# Reading a nanobody's interface with a Streptomyces YceI family protein

The starting design is a 114-residue nanobody (VHH) that sits against the strands and C-terminal tail of a YceI family protein from Streptomyces, mostly using CDR2 and its framework.

Target: MSGLYTIDRTRSTVGFSVHHAMASHAQGEFTEFEGLIKIGGNRSRSEAYLSVQTYSAETGSPSLNAQVSGAEFLDATTFPLMSFRSNGYLDTRAERLRLSGFFRIKDIELPVPVDLAFVEASHDKRGQERVNFEGTVDLLSSDWGLDWATSPLSYKMRLRLGISAVRLDPARAA

Starting binder: QVQLVESGGGLVQAGGSLRLSCAASGSLLRYTVLGWYRQAPGKQRELVAAINRSDLTIYADSVKGRFTLSRDNAKNTVYLQMNSLKPEDTAVYYCNVTTSRTYWGQGTQVTVSS

Modelled complex:
């Protein structure tokens, strides 16, 4: 299982919701993203990176897509990417991958832990290993200056990650 | 059909530097991941560095801070700048590119003398 993996966008999802208290103001997914995962032989040496195109927010409403990607929220014209980079490993439980790391949204980068449940390992049709993780990340919008439509209220953004990644390392010799 | 041509290998003293190049036939933007691997005698081929289309870059722990992977999309070339070289960096270095399948170069020898 140790090795370098690339996120398979066609089998992965990066869902989001933006809400205040119990009310959802937007929900959907980002359709354009990439990532790399290095799984160490010692899991404490694992690293993960995710980059998301902020213009790719898809809610099913063109008006709401524009609000999420617009200058009052993600401001995709100025900040085309939001990203995560890990810088440590917090918990080595077999069924969890808990990473310390940093989220960059707009021009602000802040520490955020990410907790992923291991879902399964398999092999693709070419015999390359595939690993699946899932998890959620909660972000307080005001920490990154995400002030929706001049609201005086803080919004939460939840990212829902369903990640399928394919191993890139060469197959071992028979 | 993809051709990869590595160059820039050679003999260097410990502490020295080399820059490896990998010229690809066709646009680098077609590939999801570009990478360098190395293989020392009697060992398995191991990751050195990889970069994706968004410039997310990852390095083997043994080379972090010493090696820098970059690319020039206009020249369809991937580079590996190798600084502060050590005898344990001696290996054949292979570049690769990945789409639906992975393509490899023929390799270039790097030898670091103590």
């Amino acid at each position: 299982m140790s090795g370098l993996y690339t996120i398979d966008r066609t089998r992965s999802t990066v869902g989001f919701s933006v809400h205040h208290a119990m009310a959802s103001h937007a929900q959907g997914e980002f359709t354009e993203f990439e990532g790399l995962i290095k799984i160490g032989g010692n899991r404490s040496r694992s690293e993960a990176y995710l980059s998301v195109q902020t213009y790719s927010a898809e809610t099913g409403s063109p008006s709401l897509n524009a609000q999420v990607s617009g200058a009052e929220f993600l401001d995709a014209t100025t900040f085309p990417l939001m990203s995560f980079r890990s810088n440590g490993y917090l918990d080595t439980r077999a069924e969890r991958l808990r990473l310390s790391g940093f989220f960059r949204i707009k021009d602000i980068e802040l520490p955020v832990p990410v907790d992923l449940a291991f879902v399964e390992a398999s092999h693709d049709k070419r015999g390359q290993e595939r690993v699946n993780f899932e998890g959620t990340v909660d972000l307080l919008s005001s920490d990154w200056g995400l002030d929706w439509a001049t609201s005086p209220l803080s919004y939460k953004m939840r990212l829902r990650l369903g990640i399928s990644a394919v191993r890139l390392d060469p197959a071992r010799a028979a | 059909q993809v051709q990869l041509v590595e160059s820039g290998g050679g003999l260097v003293q410990a502490g020295g530097s080399l820059r490896l190049s990998c010229a690809a036939s066709g646009s680098l933007l077609r590939y999801t991941v570009l990478g360098w691997y190395r293989q020392a005698p009697g060992k398995q081929r191991e990751l050195v560095a990889a970069i994706n289309r968004s410039d997310l870059t990852i390095y083997a722990d043994s080379v972090k801070g010493r090696f820098t992977l970059s690319r020039d999309n206009a020249k369809n070339t991937v580079y590996l700048q190798m600084n502060s070289l050590k005898p344990e960096d001696t290996a054949v270095y292979y570049c690769n590119v990945t789409t639906s399948r992975t393509y490899w170069g023929q390799g270039t020898q790097v030898t670091v003398s103590s």

Numbering runs sequentially along each chain and follows no antibody scheme. All structures and binding changes here are computed predictions, unconfirmed by measurement.

In CDR2, binder I58 nestles among target L4, L36, K38 and Y49, while binder R53 and S54 hydrogen-bond to target E34. Binder V33 and T98 meet target L168, and binder Y37, R45 and W104 gather around target P170. Binder D61 forms salt bridges with target K38 and R45, as does binder K64 with target E47.

## Trial 1: A50->K

Binder A50 in CDR2, which only grazes target L4, becomes lysine. The predicted effect is a far looser hold on the target.

The variant has no reliable placement. A long, charged side chain probably cannot fit beside this nonpolar patch. The starting design remains the running best.

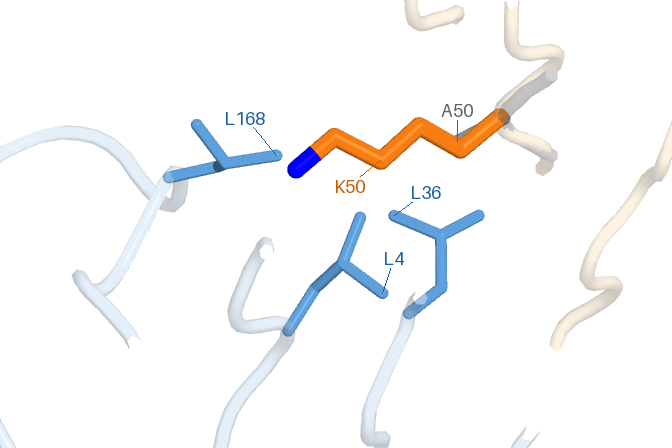
A50->K laid onto the earlier pose near target L4, L36 and L168, with the old side chain gray, the new one orange and target residues blue. Here and below, any dashes link polar atoms that lie close in one sampled model; the description keeps to bonds found in a majority of the models.

## Trial 2: R101->K

Lysine replaces binder R101, a CDR3 residue that brushes target R126. This form is predicted to grip about as tightly as the running best and is not kept.

K101 has no consistent target contact. Elsewhere, binder Q44 meets target R172, and binder R53 loses its salt bridge to target E34. Exchanging one positive side chain for another seems to matter little at this edge.

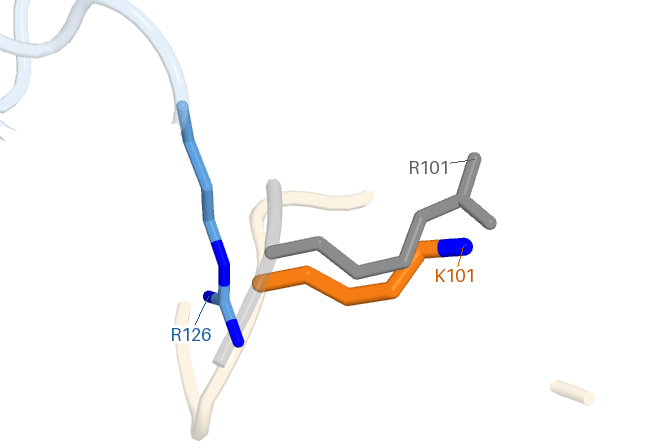
R101->K with target R126.

## Trial 3: Y59->N

Binder Y59 in CDR2, which has a backbone hydrogen bond to target K38, becomes asparagine. With this replacement, predicted binding weakens sharply, and tyrosine stays.

No trustworthy complex emerges. Asparagine has the same backbone, so the loss may reflect a role for the ring in supporting the binder's own structure.

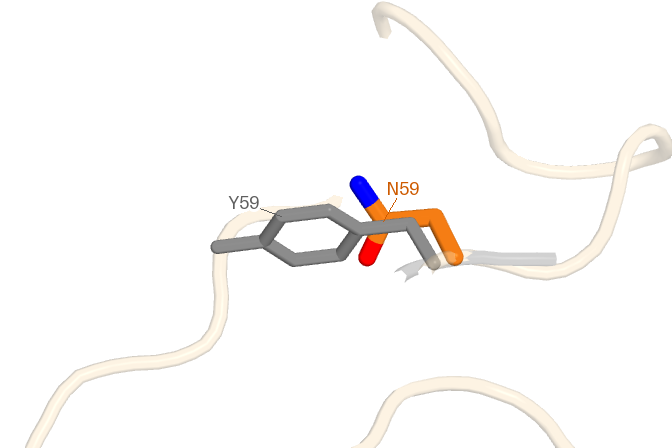
Y59->N, with no target residue close enough to draw.

## Trial 4: Y59->D

Aspartate now takes the place of binder Y59, the backbone partner of target K38. Against the target, the variant is predicted to perform far worse than the running best and is dropped.

Its position on the target is uncertain. A negative charge might seem a good match for target K38, but apparently it cannot make up for the missing ring.

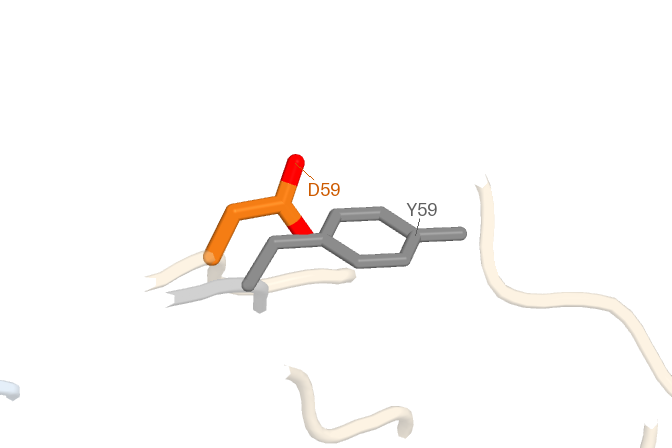
Y59->D, with no target residue within drawing range.

## Trial 5: R101->Y

Binder R101, in marginal contact with target R126, becomes tyrosine. Computed against the running best, the outcome is positive for binding, and Y101 is carried forward.

The tyrosine finds no stable partner on the target. As in trial 2, binder Q44 reaches target R172 and the binder's R53 salt bridge disappears. Binder D61 also rests against target R45. These contacts do not clearly explain the gain. Removing a positive charge near target R126 may help, which would fit lysine making no difference.

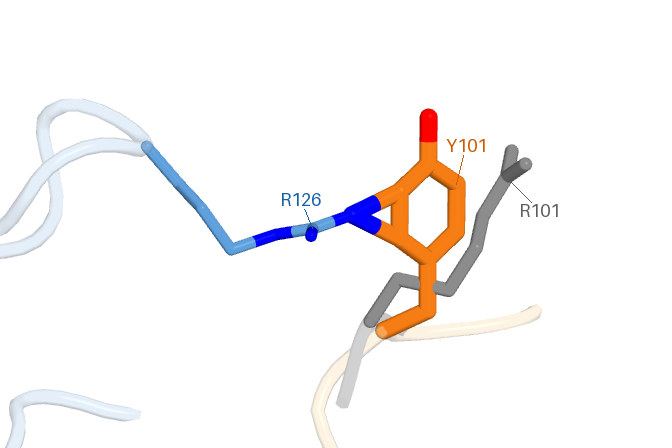
R101->Y with target R126.

## Trial 6: V33->K

Lysine replaces binder V33, a CDR1 residue lying against target L168. The modelled hold becomes much looser, so valine stays.

No dependable binding arrangement is found. The likely trouble is that a long, charged chain costs both space and hydration where a compact nonpolar one meets leucine.

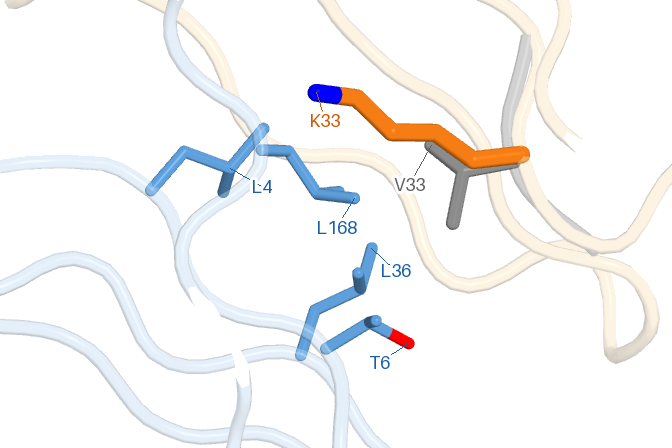
V33->K laid onto the earlier pose, with target L4, T6, L36 and L168.

## Trial 7: Y59->G

Binder Y59, with its backbone bond to target K38, becomes glycine. This form is expected to grip far less tightly and is discarded.

The complex cannot be modelled with confidence. Glycine, asparagine and aspartate all lack the ring and all favor strands less than tyrosine does, so each may unsettle the segment carrying binder I58.

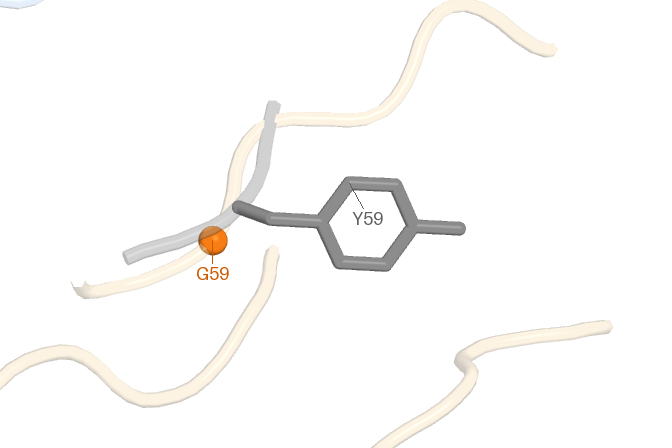
Y59->G, with no target residue near enough to show.

## Trial 8: T98->L

Binder T98 in CDR3, which leans on target L168, becomes leucine. With T98->L, computed binding weakens greatly, leaving the running best unchanged.

There is no reliable structure from which to read new contacts. Extra hydrophobicity alone seems insufficient here, and leucine's branched tip may be a poor fit.

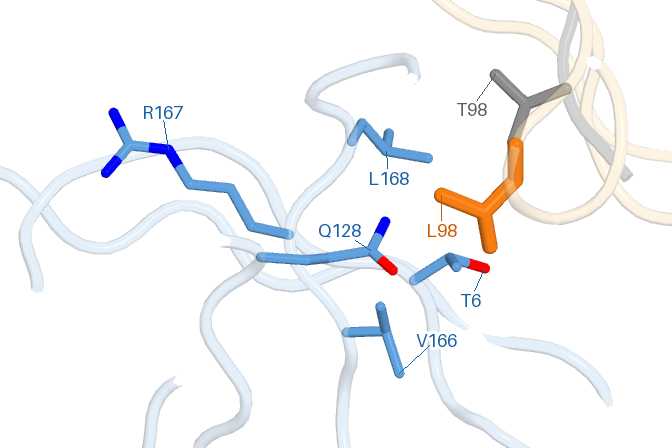
T98->L with target T6, Q128, V166, R167 and L168.

## Trial 9: T98->Y

Tyrosine replaces the same binder T98 beside target L168. The variant performs far better than the running best in the prediction and takes its place.

Y98 keeps the contact with target L168 and extends to target T6, although binder D61 loses its close packing with target R45. A flat ring plausibly spans these neighboring surfaces in a way that threonine and leucine cannot.

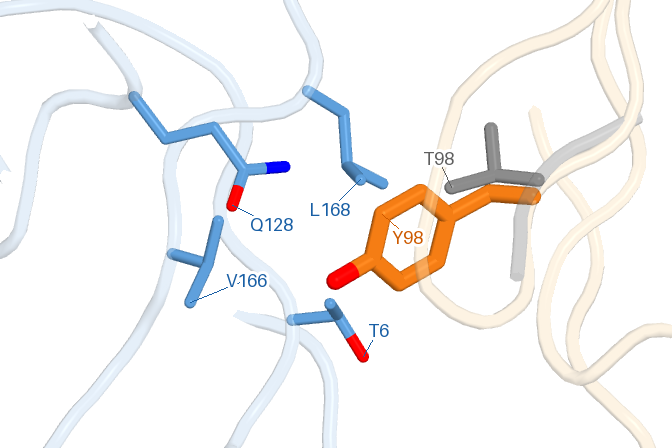
T98->Y with target T6, Q128, V166 and L168.

## Trial 10: S100->E

Binder S100 in CDR3, which skims target R126 and Q128, becomes glutamate. Compared with the running best, the computed outcome is essentially flat, so serine stays.

E100 gains a salt bridge to target R126 and a backbone hydrogen bond to target Q128. The cost of stripping water from the charged groups may cancel the benefit of pairing them.

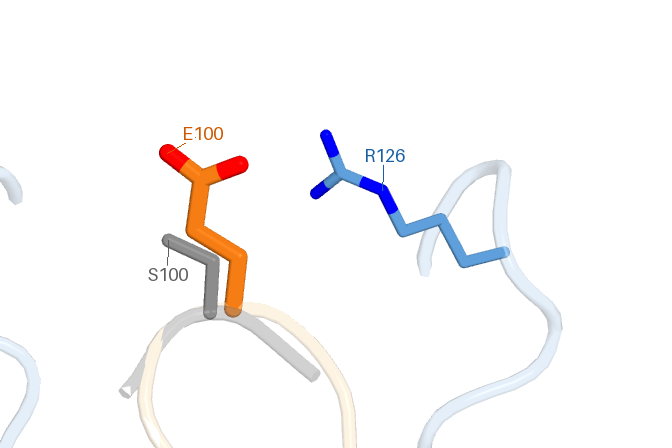
S100->E with target R126.

## Trial 11: Y98->Q

Glutamine replaces binder Y98, which covers target T6 and L168. The predicted hold is far looser, and Y98 is retained.

The variant settles into no convincing orientation. Glutamine offers length and hydrogen bonding but, like leucine, lacks the broad ring that this patch appears to reward.

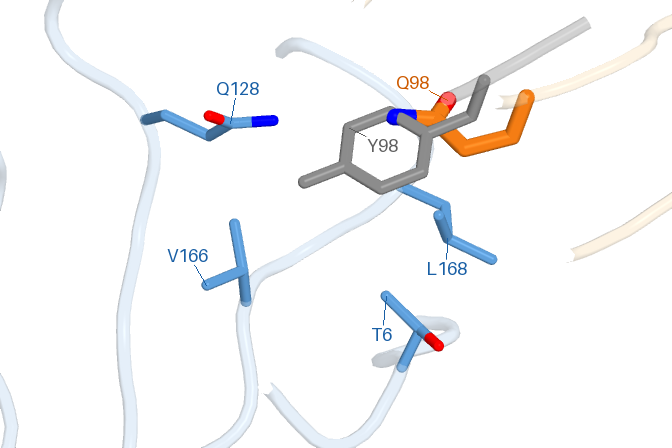
Y98->Q with target T6, Q128, V166 and L168.

## Trial 12: L56->N

Binder L56 in CDR2, resting against target Y49, becomes asparagine. This form is predicted to grip more tightly and becomes the running best.

N56 still lies against target Y49 and adds a hydrogen bond to target S51. The amide probably suits this partly polar spot because it supplies a bonding partner without giving up the packing.

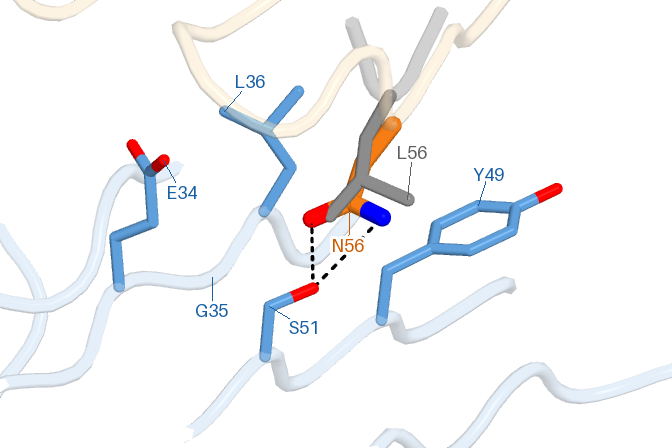
L56->N with target E34, G35, L36, Y49 and S51.

## Trial 13: R53->T

Threonine replaces binder R53 in CDR2, which at this stage has a backbone hydrogen bond to target E34. With R53->T, modelled binding weakens sharply, so arginine stays.

T53 hydrogen-bonds to target E34, but the backbone bond is gone, as is the distant bond from binder Y37 to target D169. That suggests a shift in how the whole binder sits. The original salt bridge is an unlikely explanation, since the running best already lacks it.

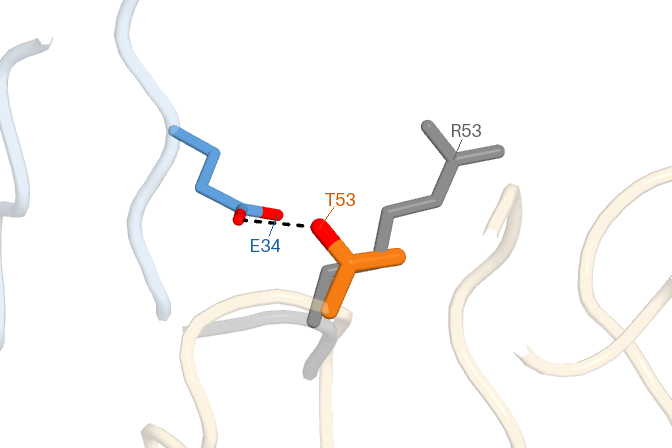
R53->T with target E34.

## Trial 14: Y98->F

Binder Y98, against target T6 and L168, loses its hydroxyl to become phenylalanine. The variant is predicted to perform on par with the running best, which keeps tyrosine.

F98 contacts both of the same target residues. Taken with the leucine and glutamine results, this points to the aromatic ring as the useful feature.

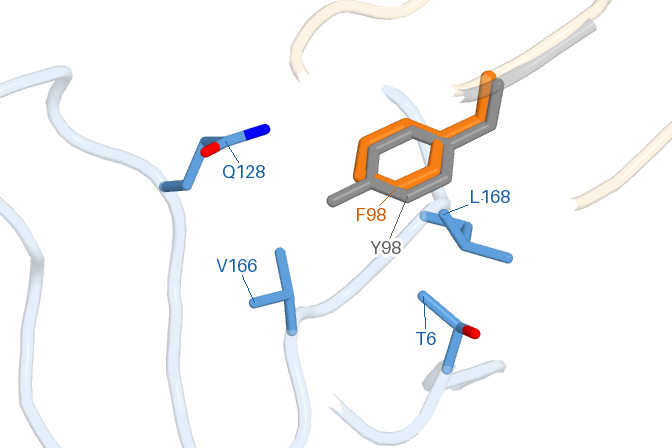
Y98->F with target T6, Q128, V166 and L168.

## Trial 15: S54->T

Binder S54 in CDR2 becomes threonine. The serine lies against target E34 and makes backbone and side-chain hydrogen bonds to it. The computed outcome is about level with the running best, and the replacement is not adopted.

T54 keeps those interactions, adds a hydrogen bond to target S51 and fits against target S51 and L81. These extra contacts apparently bring little net benefit.

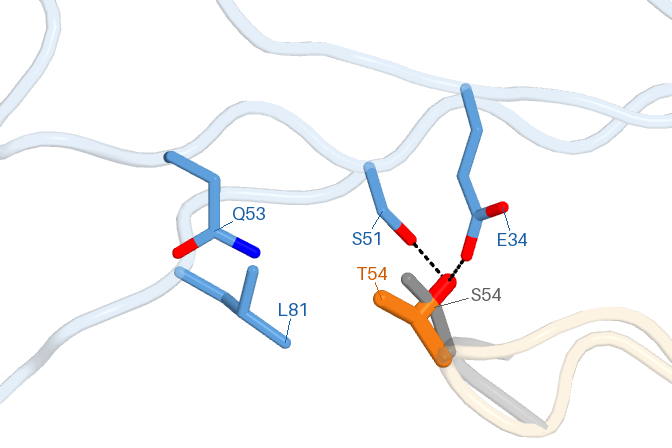
S54->T with target E34, S51, Q53 and L81.

## Trial 16: S54->A

Alanine replaces binder S54, removing the hydroxyl that bonds to target E34. The predicted hold is neither appreciably tighter nor looser, and serine remains.

A54 preserves the backbone bond and the packing with target E34. Serine, threonine and alanine all share those features, which suggests the hydroxyl is dispensable.

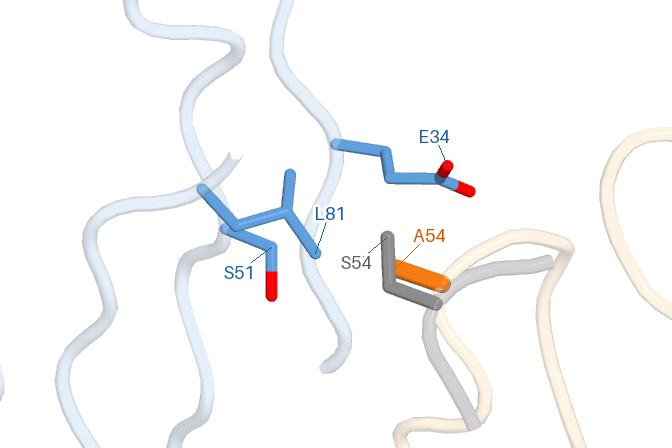
S54->A with target E34, S51 and L81.

## Trial 17: A50->K

Binder A50, now in glancing contact with target L4 and L36, becomes lysine in the design carrying N56, Y98 and Y101. This form is predicted to grip far less tightly and is set aside.

As in trial 1, no credible placement is found. The gains elsewhere apparently cannot offset a bulky charge beside these leucines.

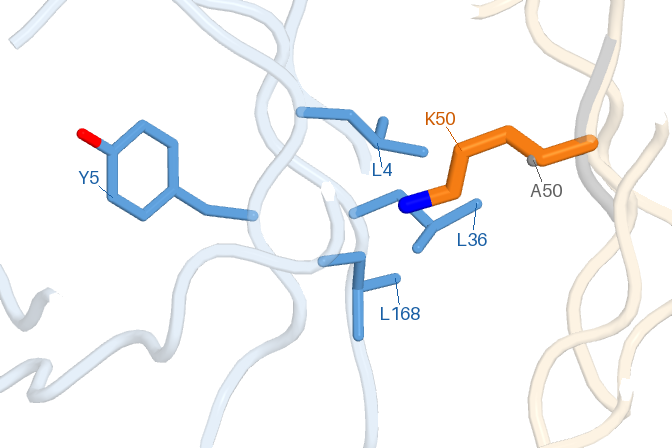
A50->K laid onto the earlier pose, with target L4, Y5, L36 and L168.

## The overall best design

The best design comes from trial 12 and combines R101->Y, T98->Y and L56->N. It is predicted to bind far better than the start, with a confidently modelled interface.

Final binder: QVQLVESGGGLVQAGGSLRLSCAASGSLLRYTVLGWYRQAPGKQRELVAAINRSDNTIYADSVKGRFTLSRDNAKNTVYLQMNSLKPEDTAVYYCNVYTSYTYWGQGTQVTVSS

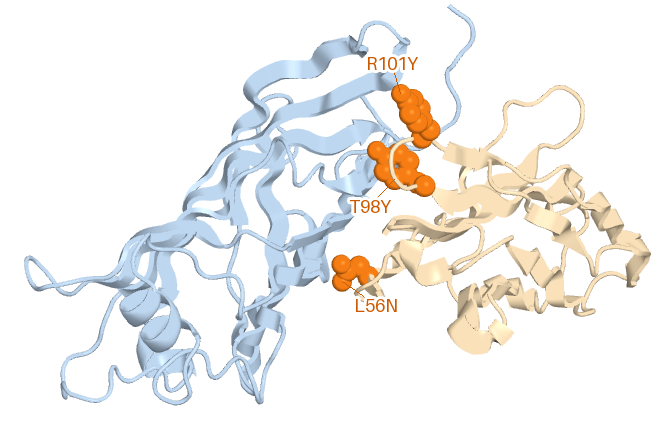
The final complex, with the target pale blue, the binder pale orange and the side chains that differ from the start as orange spheres.

## What this target wants from a binder

The predictions favor nonpolar cover over target L4, T6, L36 and L168. That means an aromatic ring at binder position 98, either tyrosine or phenylalanine, alongside compact V33 and A50. Binder L47 and I58 extend this cover, Y37, R45 and W104 meet the target's tail, and D61 and K64 supply salt bridges, though none of these is varied here.

Along the target's E34, Y49 and S51, the predictions favor asparagine at binder position 56, a retained R53 and intact backbone hydrogen bonds. Binder position 54 accepts serine, threonine or alanine. Binder Y59 is best kept, probably as structural support, and tyrosine is preferred to a positive residue at position 101.

The replacements to avoid, by these predictions, are lysine at binder position 33 or 50, leucine or glutamine at 98, threonine at 53, and asparagine, aspartate or glycine at 59. Extra polar contacts from binder E100 or T54 are tolerated but bring no clear gain in predicted binding.